# Nanobody recognition of NADH dehydrogenase [ubiquinone] 1 alpha subcomplex subunit 2

Target sequence: MAGIRALGAGLKELRIHMCQKSPSSQGARDFMESFYVPLKQRNPELPILVRECSEIEPRLWARYGYGAETSVPLSNMNKESIMQKINEFASGPRMR

Starting nanobody, numbered sequentially along the chain: QVQLVESGGGLVQAGDSLRLSCAASGRTLSFLGMGWFRQALGKEREFVAVISLFEEKAYYTDSVKGRFTISRDNAKNTVYLQMNSLKPEDTAVYYCARRRTIGGDDYDEPSEYGYWGQGTQVTVSS

Predicted starting complex, target first:
Amino acid sequence: MAGIRALGAGLKELRIHMCQKSPSSQGARDFMESFYVPLKQRNPELPILVRECSEIEPRLWARYGYGAETSVPLSNMNKESIMQKINEFASGPRMR
Amino acid sequence: QVQLVESGGGLVQAGDSLRLSCAASGRTLSFLGMGWFRQALGKEREFVAVISLFEEKAYYTDSVKGRFTISRDNAKNTVYLQMNSLKPEDTAVYYCARRRTIGGDDYDEPSEYGYWGQGTQVTVSS
Repeated sequence: MAGIRALGAGLKELRIHMCQKSPSSQGARDFMESFYVPLKQRNPELPILVRECSEIEPRLWARYGYGAETSVPLSNMNKESIMQKINEFASGPRMR
Repeated sequence: QVQLVESGGGLVQAGDSLRLSCAASGRTLSFLGMGWFRQALGKEREFVAVISLFEEKAYYTDSVKGRFTISRDNAKNTVYLQMNSLKPEDTAVYYCARRRTIGGDDYDEPSEYGYWGQGTQVTVSS
């Protein structure tokens, strides 16, 4: 549960795509089992949209205001590293 | 692999109750919501009920509200549909389905479900 926190108002939406079967999505699936609920509890107004798609590589998307978006692949990333990426998106470079 | 197995269907008389079960294998996707659809002979598959994992909220089609209850047993990775006061128009093959999204609004669209069971027949005689 380390690293779960309020993510700040600059972040408007997170999206996570993953595959239910592939080994490359195992960390994303583990993240959902372990971290989704406490993260959502700390950020009740933040939409966190999750979609399963066959045969895709997992990916995290962040949306900020004014049409700004960024994304990162999650392939073979463990659940703790995924949480760290979310924290980086929330605390990293501001959109222009 | 996710496999969904329905059970509990059968032949009953109007006014009777049945409880359908849907057991899911594969823990990885247990966090996605589960729903029930039904398809009567010659008709399109229609939404019956869905329960979300995280919010414990259930949604029902209007024709079954007050008669059907969807519930979840997280320890057994199983979802139930308790069907009370059954009517002949409830006759259909009932399918269990796993949602493919969290946060989406189209819970009553079959396209929002990624995995389906084989179905169990419910027949309600008058």

Every structure and binding outcome described here is computed rather than measured.

## Phe31Ile and Arg100Asp

Together, Phe31Ile and Arg100Asp are likely detrimental to binding relative to the starting design. Binder Phe31, in CDR1, lies against the target's helical Met32 and Glu33. Arg100, in CDR3, forms backbone hydrogen bonds and a salt bridge with target Glu52. The mutant cannot be placed reliably, perhaps partly because aspartate would repel that glutamate.

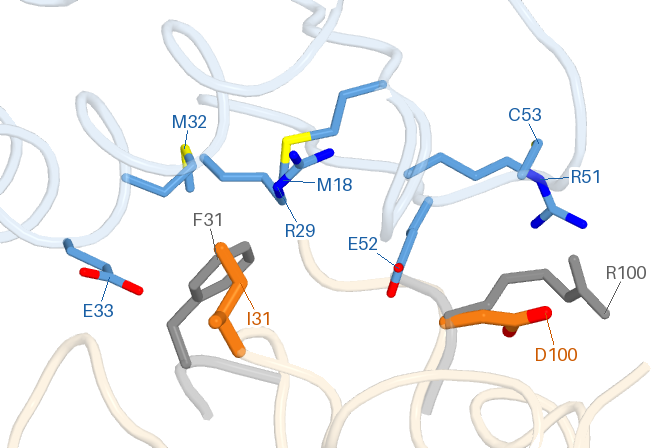
Arg100Asp and Phe31Ile near target Met32, Glu33, Arg51 and Glu52, with old side chains gray, new ones orange and target residues blue. These views use one predicted model apiece and draw its polar contacts as dashes; the description keeps to bonds found in a majority of the models.

## Arg27Lys and Thr101Leu

With Arg27Lys and Thr101Leu, predicted binding goes down. Binder Arg27 only grazes target Glu33, while Thr101 rests against target Arg51. The mutant's position is uncertain. Lysine keeps the charge, and leucine may fit less well than a compact, β-branched threonine, but the two effects cannot be separated.

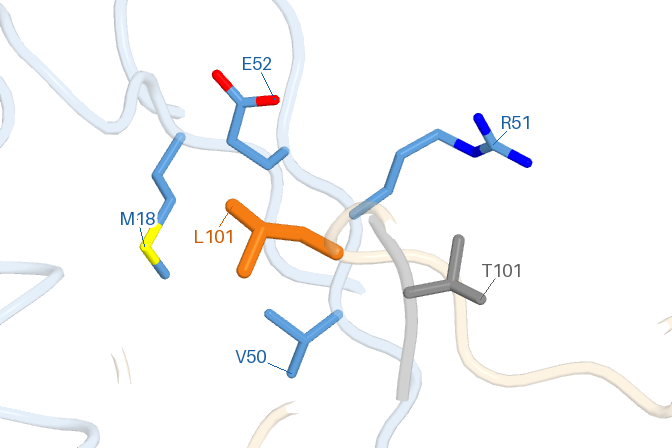
Thr101Leu, laid onto the earlier design's pose, near target Val50, Arg51 and Glu52.

## Leu32Phe

According to the model, Leu32Phe likely enhances binding. Leucine at this CDR1 position makes no lasting contact, whereas phenylalanine reaches the target's strand residues Val50 and Glu52. The broad ring plausibly covers surface that leucine leaves open.

Elsewhere, binder Arg98 gains a salt bridge with target Glu52 and Phe31 meets target Val37, while Leu29 and Tyr115 draw back from target Gln20. This mutant becomes the best design so far.

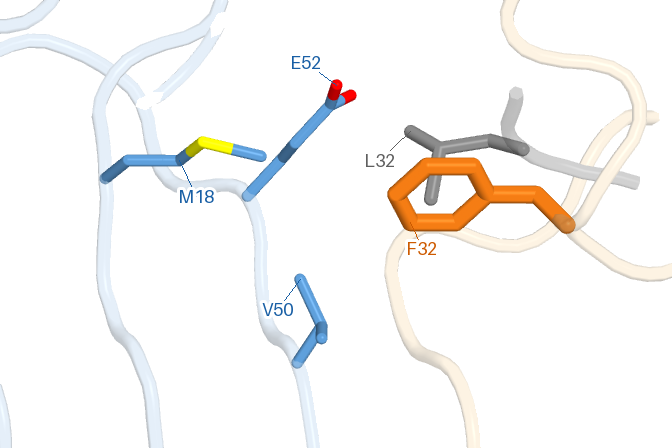
Leu32Phe beside target Met18, Val50 and Glu52.

## Phe32Lys, Thr101Tyr and Gly103Tyr

Modelling Phe32Lys, Thr101Tyr and Gly103Tyr suggests much poorer binding than the best design so far, and yields no dependable arrangement. Lysine puts a charge where the ring covers nonpolar target Val50. The tyrosines add bulk where Thr101 meets target Arg51 and Gly103 skims target Leu49. Either burial of charge or crowding could be responsible.

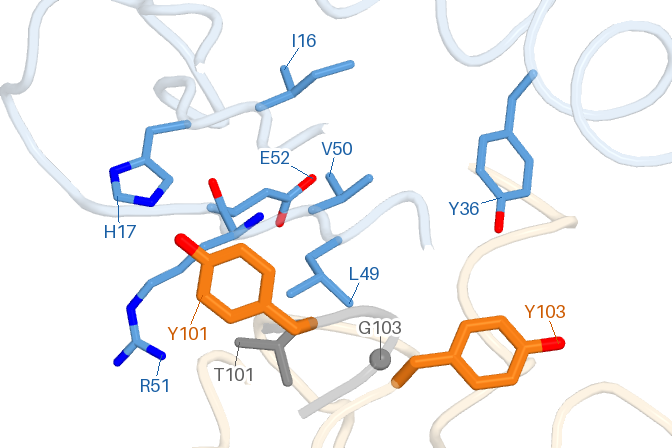
Gly103Tyr and Thr101Tyr, laid onto the earlier design's pose, near target Leu49, Val50 and Arg51.

## Tyr115Arg

Tyr115Arg is likely detrimental to binding relative to the best design so far. This CDR3 tyrosine only brushes target Gln20 and Glu52, yet its replacement leaves the complex poorly defined. Such light contacts do not explain the loss; the ring may help support the binder's own loop.

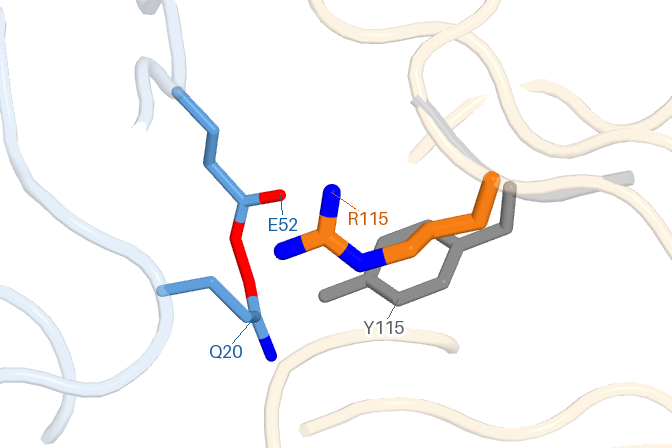
Tyr115Arg near target Gln20 and Glu52.

## Phe32Val and Glu112Tyr

Introduce Phe32Val and Glu112Tyr, and predicted binding falls sharply, with no reliable placement. Valine is probably too short to cover target Val50 and Glu52 as phenylalanine does. Tyrosine, being neutral, cannot reproduce the salt bridge between binder Glu112 and target Arg51.

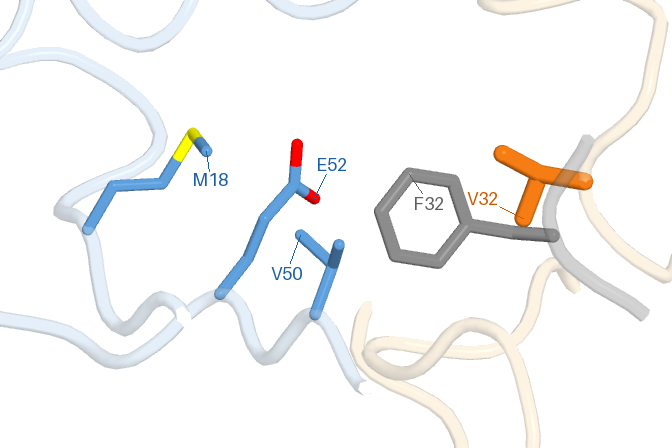
Phe32Val beside target Met18, Val50 and Glu52.

## Phe32His, Arg100Glu and Thr101Trp

The model indicates that Phe32His, Arg100Glu and Thr101Trp likely diminish binding greatly, and it finds no convincing complex. Histidine offers target Val50 a smaller, more polar ring, and tryptophan may crowd target Arg51. Binder Arg100 sits near that like-charged arginine, so glutamate might seem attractive, but it would also bring negative charge close to target Glu52.

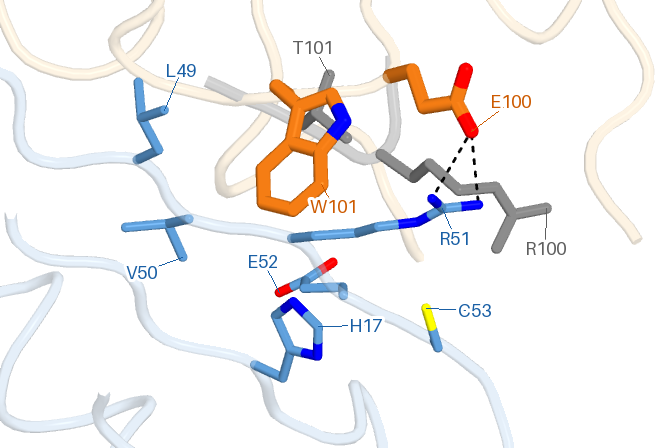
Thr101Trp and Arg100Glu near target Val50, Arg51 and Glu52.

## Ile102Phe

Evaluating Ile102Phe suggests poorer binding. Binder Ile102 fits against Tyr36 on the target's helix and Val50 on its strand, while hydrogen bonding to Val50 backbone to backbone. The mutant has no well-defined position. Phenylalanine is also hydrophobic, so the difficulty is probably shape: a rigid ring may not fit while the backbones stay paired.

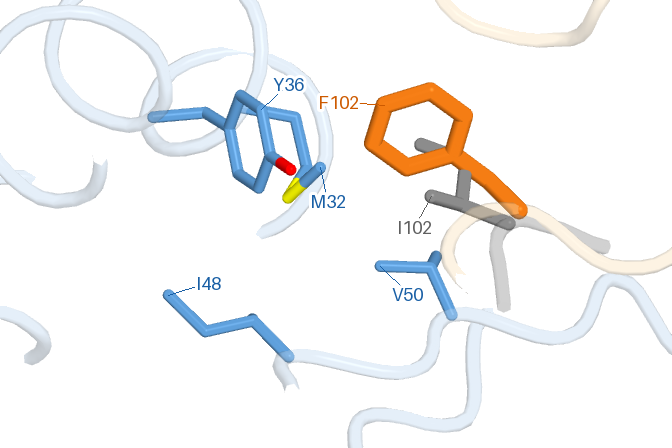
Ile102Phe among target Met32, Tyr36, Ile48 and Val50.

## Ile102Pro and Tyr115Phe

Ile102Pro with Tyr115Phe is likely very detrimental compared with the best design so far, and the model cannot settle on a complex. Proline lacks an amide hydrogen and restricts the backbone, which could disrupt pairing with target Val50. Phenylalanine removes only a hydroxyl near target Gln20 and Glu52, making proline the likelier, though unproven, cause.

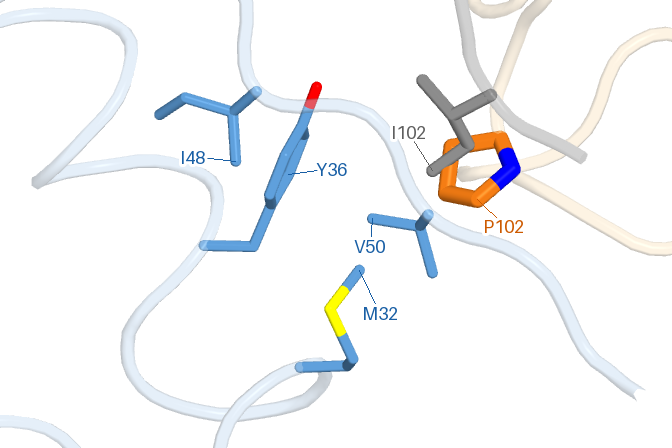
Ile102Pro, laid onto the earlier design's pose, among target Met32, Tyr36, Ile48 and Val50.

## Leu29Pro, Phe54Asn and Arg98Val

When Leu29Pro, Phe54Asn and Arg98Val are made together, predicted binding drops steeply and the docking becomes uncertain. Proline may distort CDR1 where Leu29 meets target Met32 and Glu33. Asparagine removes the CDR2 ring lying against target Tyr36 and Val37, and valine cannot form Arg98's salt bridge with target Glu52. Any of these could contribute.

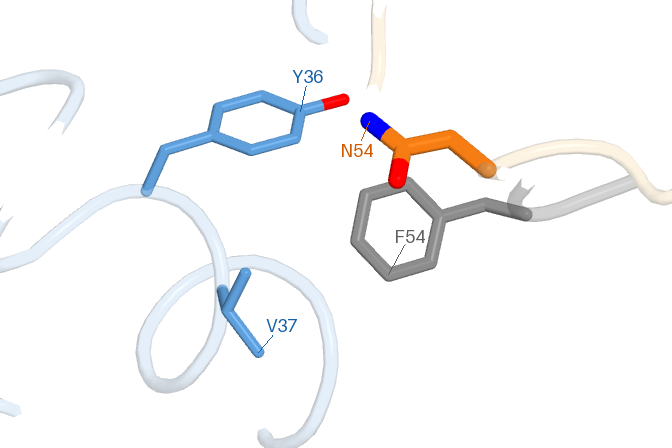
Phe54Asn, laid onto the earlier design's pose, near target Tyr36 and Val37.

## Phe31Tyr

By the model's account, Phe31Tyr likely has little effect on binding. Phenylalanine contacts target Met32 and Val37; tyrosine instead lies against Met32 and Glu33 and hydrogen bonds to their backbone. Binder Tyr115 also regains target Gln20. The new bonds may merely repay the cost of taking a hydroxyl out of water, and the mutation is not kept.

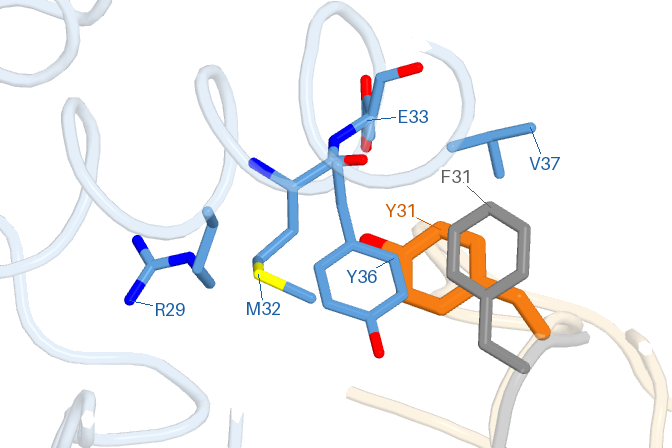
Phe31Tyr beside target Met32, Glu33, Tyr36 and Val37.

## Leu29Ile and Phe31Val

The calculation for Leu29Ile and Phe31Val suggests much better binding. Position 29 loses its steady contact with target Met32 and Glu33, while Val31 keeps target Met32 and exchanges Val37 for Tyr36. These contacts hardly explain so large a gain. The compact, β-branched side chains may let CDR1 sit more comfortably against the helix, though neither can be credited alone. Both are carried forward.

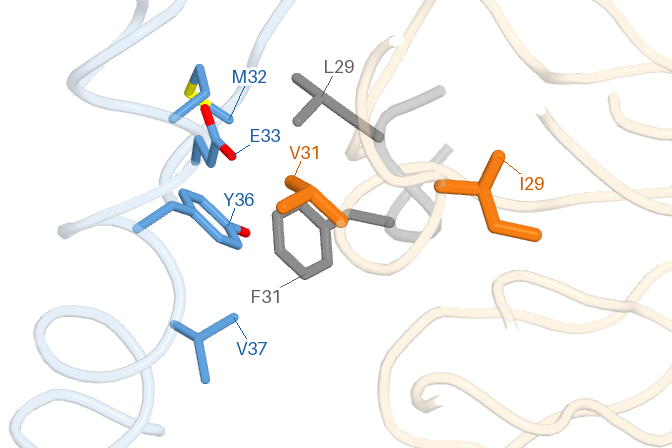
Phe31Val and Leu29Ile near target Met32, Glu33, Tyr36 and Val37.

## Ser111Asp

Ser111Asp is likely neutral for binding relative to the best design so far. Neither residue at this CDR3 position makes a persistent contact with the target, so the added charge presumably has no partner to attract or repel. Serine stays.

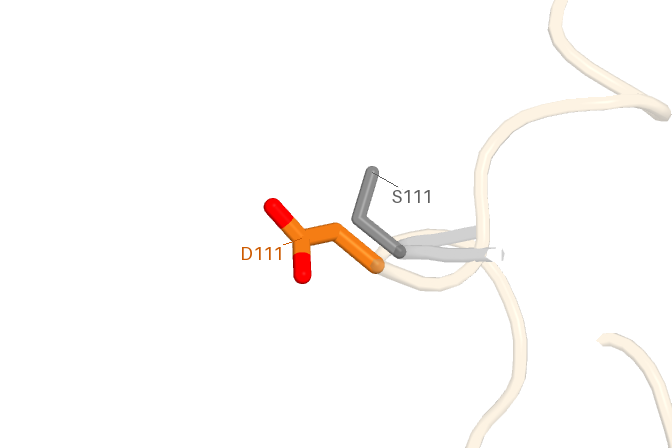
Ser111Asp, with no target residue close enough to be drawn.

## Leu53Val, Ile102Val and Tyr115Arg

With Leu53Val, Ile102Val and Tyr115Arg in place, predicted binding goes far down. Val102 preserves the contacts with target Tyr36 and Val50, including the backbone bond. However, position 53 loses its faint contact with target Val37, Arg115 gives up the tyrosine's contact with target Gln20, and binder Phe32 leaves target Val50. Tyr115Arg is already unfavorable alone, and the shorter side chains may loosen the fit further.

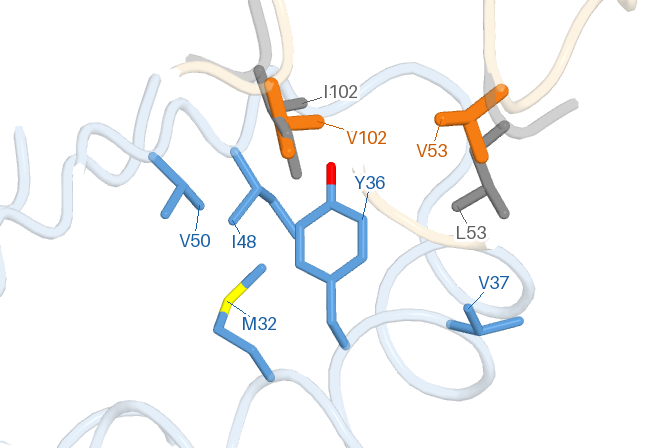
Ile102Val and Leu53Val near target Tyr36, Val37 and Val50.

## Phe54Tyr, Arg98Leu and Gly103Ser

The model implies that Phe54Tyr, Arg98Leu and Gly103Ser likely weaken binding greatly, leaving no trustworthy placement. Tyrosine adds a hydroxyl to a ring that now rests on target Lys40. Leucine removes the charge that pairs with target Glu52, a plausible source of the loss, while serine may constrain the backbone near target Leu49.

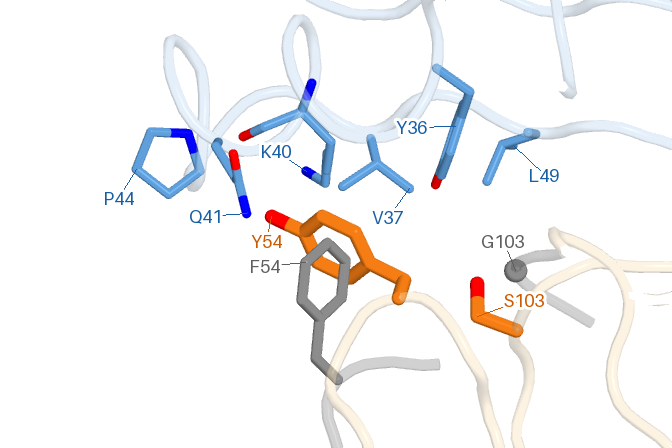
Phe54Tyr and Gly103Ser near target Tyr36, Val37, Lys40 and Leu49.

## Phe54Tyr and Thr101Val

Modelling Phe54Tyr and Thr101Val suggests essentially unchanged binding. Tyr54 keeps the contact with target Lys40, and Val101, similar in shape to threonine, keeps that with target Arg51. This tolerance points toward Arg98Leu or Gly103Ser as the problem in the preceding mutant. The pair is not adopted.

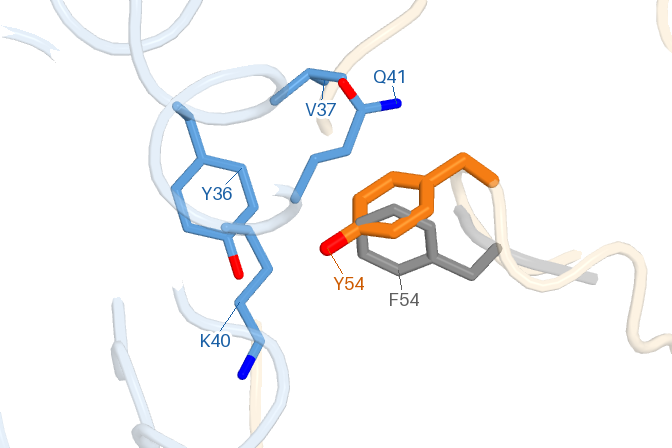
Phe54Tyr beside target Tyr36, Val37, Lys40 and Gln41.

## Met34Arg, Leu53Gly and Phe54Tyr

Met34Arg, Leu53Gly and Phe54Tyr are likely beneficial relative to the best design so far. Binder position 34 has no stable target contact before or after, and Gly53 gives up leucine's marginal contact with target Val37. The ring at 54 moves from target Lys40 to Tyr36 and Val37, while binder Ile29 gains target Arg29 and binder Phe32 gains target Met18.

Glycine may give CDR2 the room or flexibility to settle against the helix, but no mutant isolates its effect. All three mutations are carried forward.

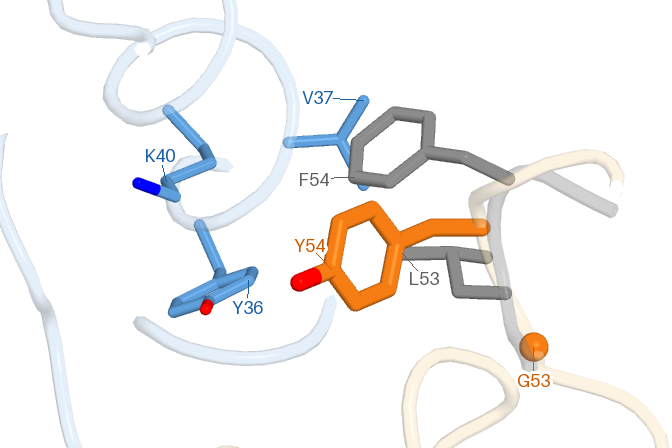
Phe54Tyr and Leu53Gly near target Tyr36, Val37 and Lys40, with the old binder laid onto the new pose.

## Thr101Val and Ser111Asp

Combine Thr101Val with Ser111Asp, and predicted binding stays about the same. Valine again takes threonine's place against target Arg51, and position 111 remains out of contact. Shape appears to matter more than the hydroxyl at 101. Neither mutation is retained.

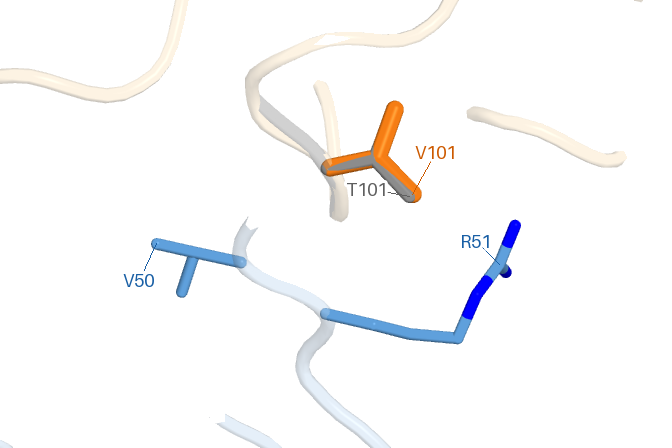
Thr101Val beside target Val50 and Arg51.

## Ile29Leu, Arg100Tyr and Ile102Met

According to the model, Ile29Leu, Arg100Tyr and Ile102Met likely diminish binding greatly. Locally, much looks favorable. Tyr100 replaces the like-charge encounter with target Arg51 with a hydrogen bond and close contact, Met102 additionally reaches target Met32, and both keep their backbone bonds.

However, Leu29 loses target Glu33, binder Arg27 loses a salt bridge with target Asp30, Val31 leaves target Tyr36, and Tyr115 leaves target Gln20. The gains in CDR3 may come at the expense of the overall fit, especially in CDR1.

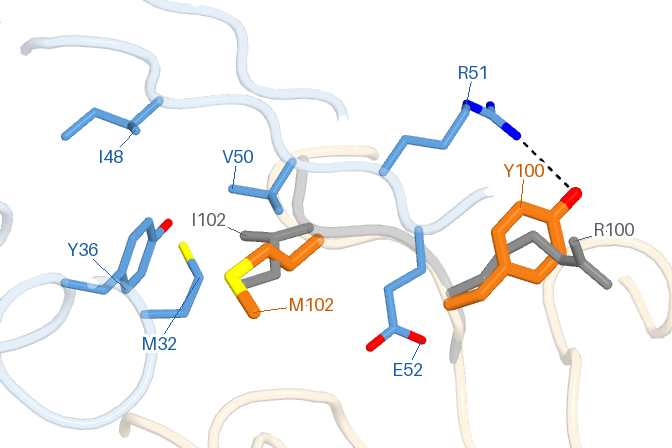
Ile102Met and Arg100Tyr near target Met32, Tyr36, Val50, Arg51 and Glu52.

## The best design and what the target favors

The best design overall carries Leu29Ile, Phe31Val, Leu32Phe, Met34Arg, Leu53Gly and Phe54Tyr. It is predicted to bind far better than the starting nanobody, with a confidently modelled interface.

Final sequence: QVQLVESGGGLVQAGDSLRLSCAASGRTISVFGRGWFRQALGKEREFVAVISGYEEKAYYTDSVKGRFTISRDNAKNTVYLQMNSLKPEDTAVYYCARRRTIGGDDYDEPSEYGYWGQGTQVTVSS

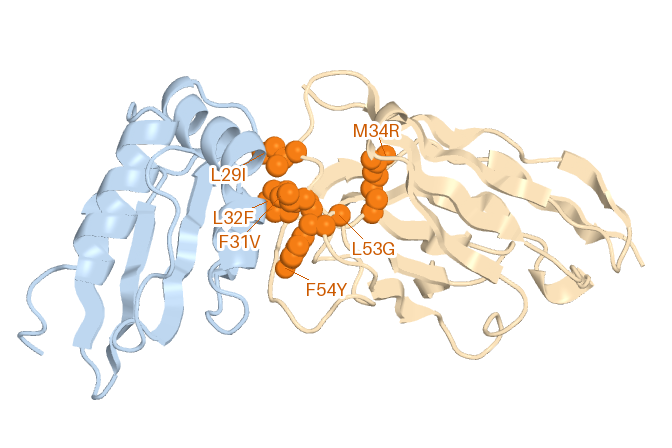
The final complex, with the target pale blue, the binder pale orange and side chains that differ from the start as orange spheres.

Along the target's strand, the predictions favor a CDR3 that pairs its backbone with Val50 and Glu52 through binder positions 102 and 100. They favor isoleucine at 102, a small β-branched residue at 101 and phenylalanine at 32, covering target Met18, Val50 and Glu52. The best design also keeps Arg100, pairs Arg98 with target Glu52 and Glu112 with target Arg51, and sets Tyr115 against target Gln20.

Along the helix, the predictions favor Ile29 with Val31, and an aromatic ring at 54 against target Tyr36 and Val37, accompanied by Gly53 and Arg34. Binder Arg27 complements the target's acidic Asp30 and Glu33.

Phenylalanine at 102 and arginine at 115 are each predicted to weaken binding on their own. Evidence from combined mutations also argues against bulk at 101, acidic residues at 100, proline at 29 or 102, small or polar residues at 32, and removal of the charges at 98 and 112. Throughout, an added contact is no guarantee of better predicted binding; the fit of the loops together appears to matter more.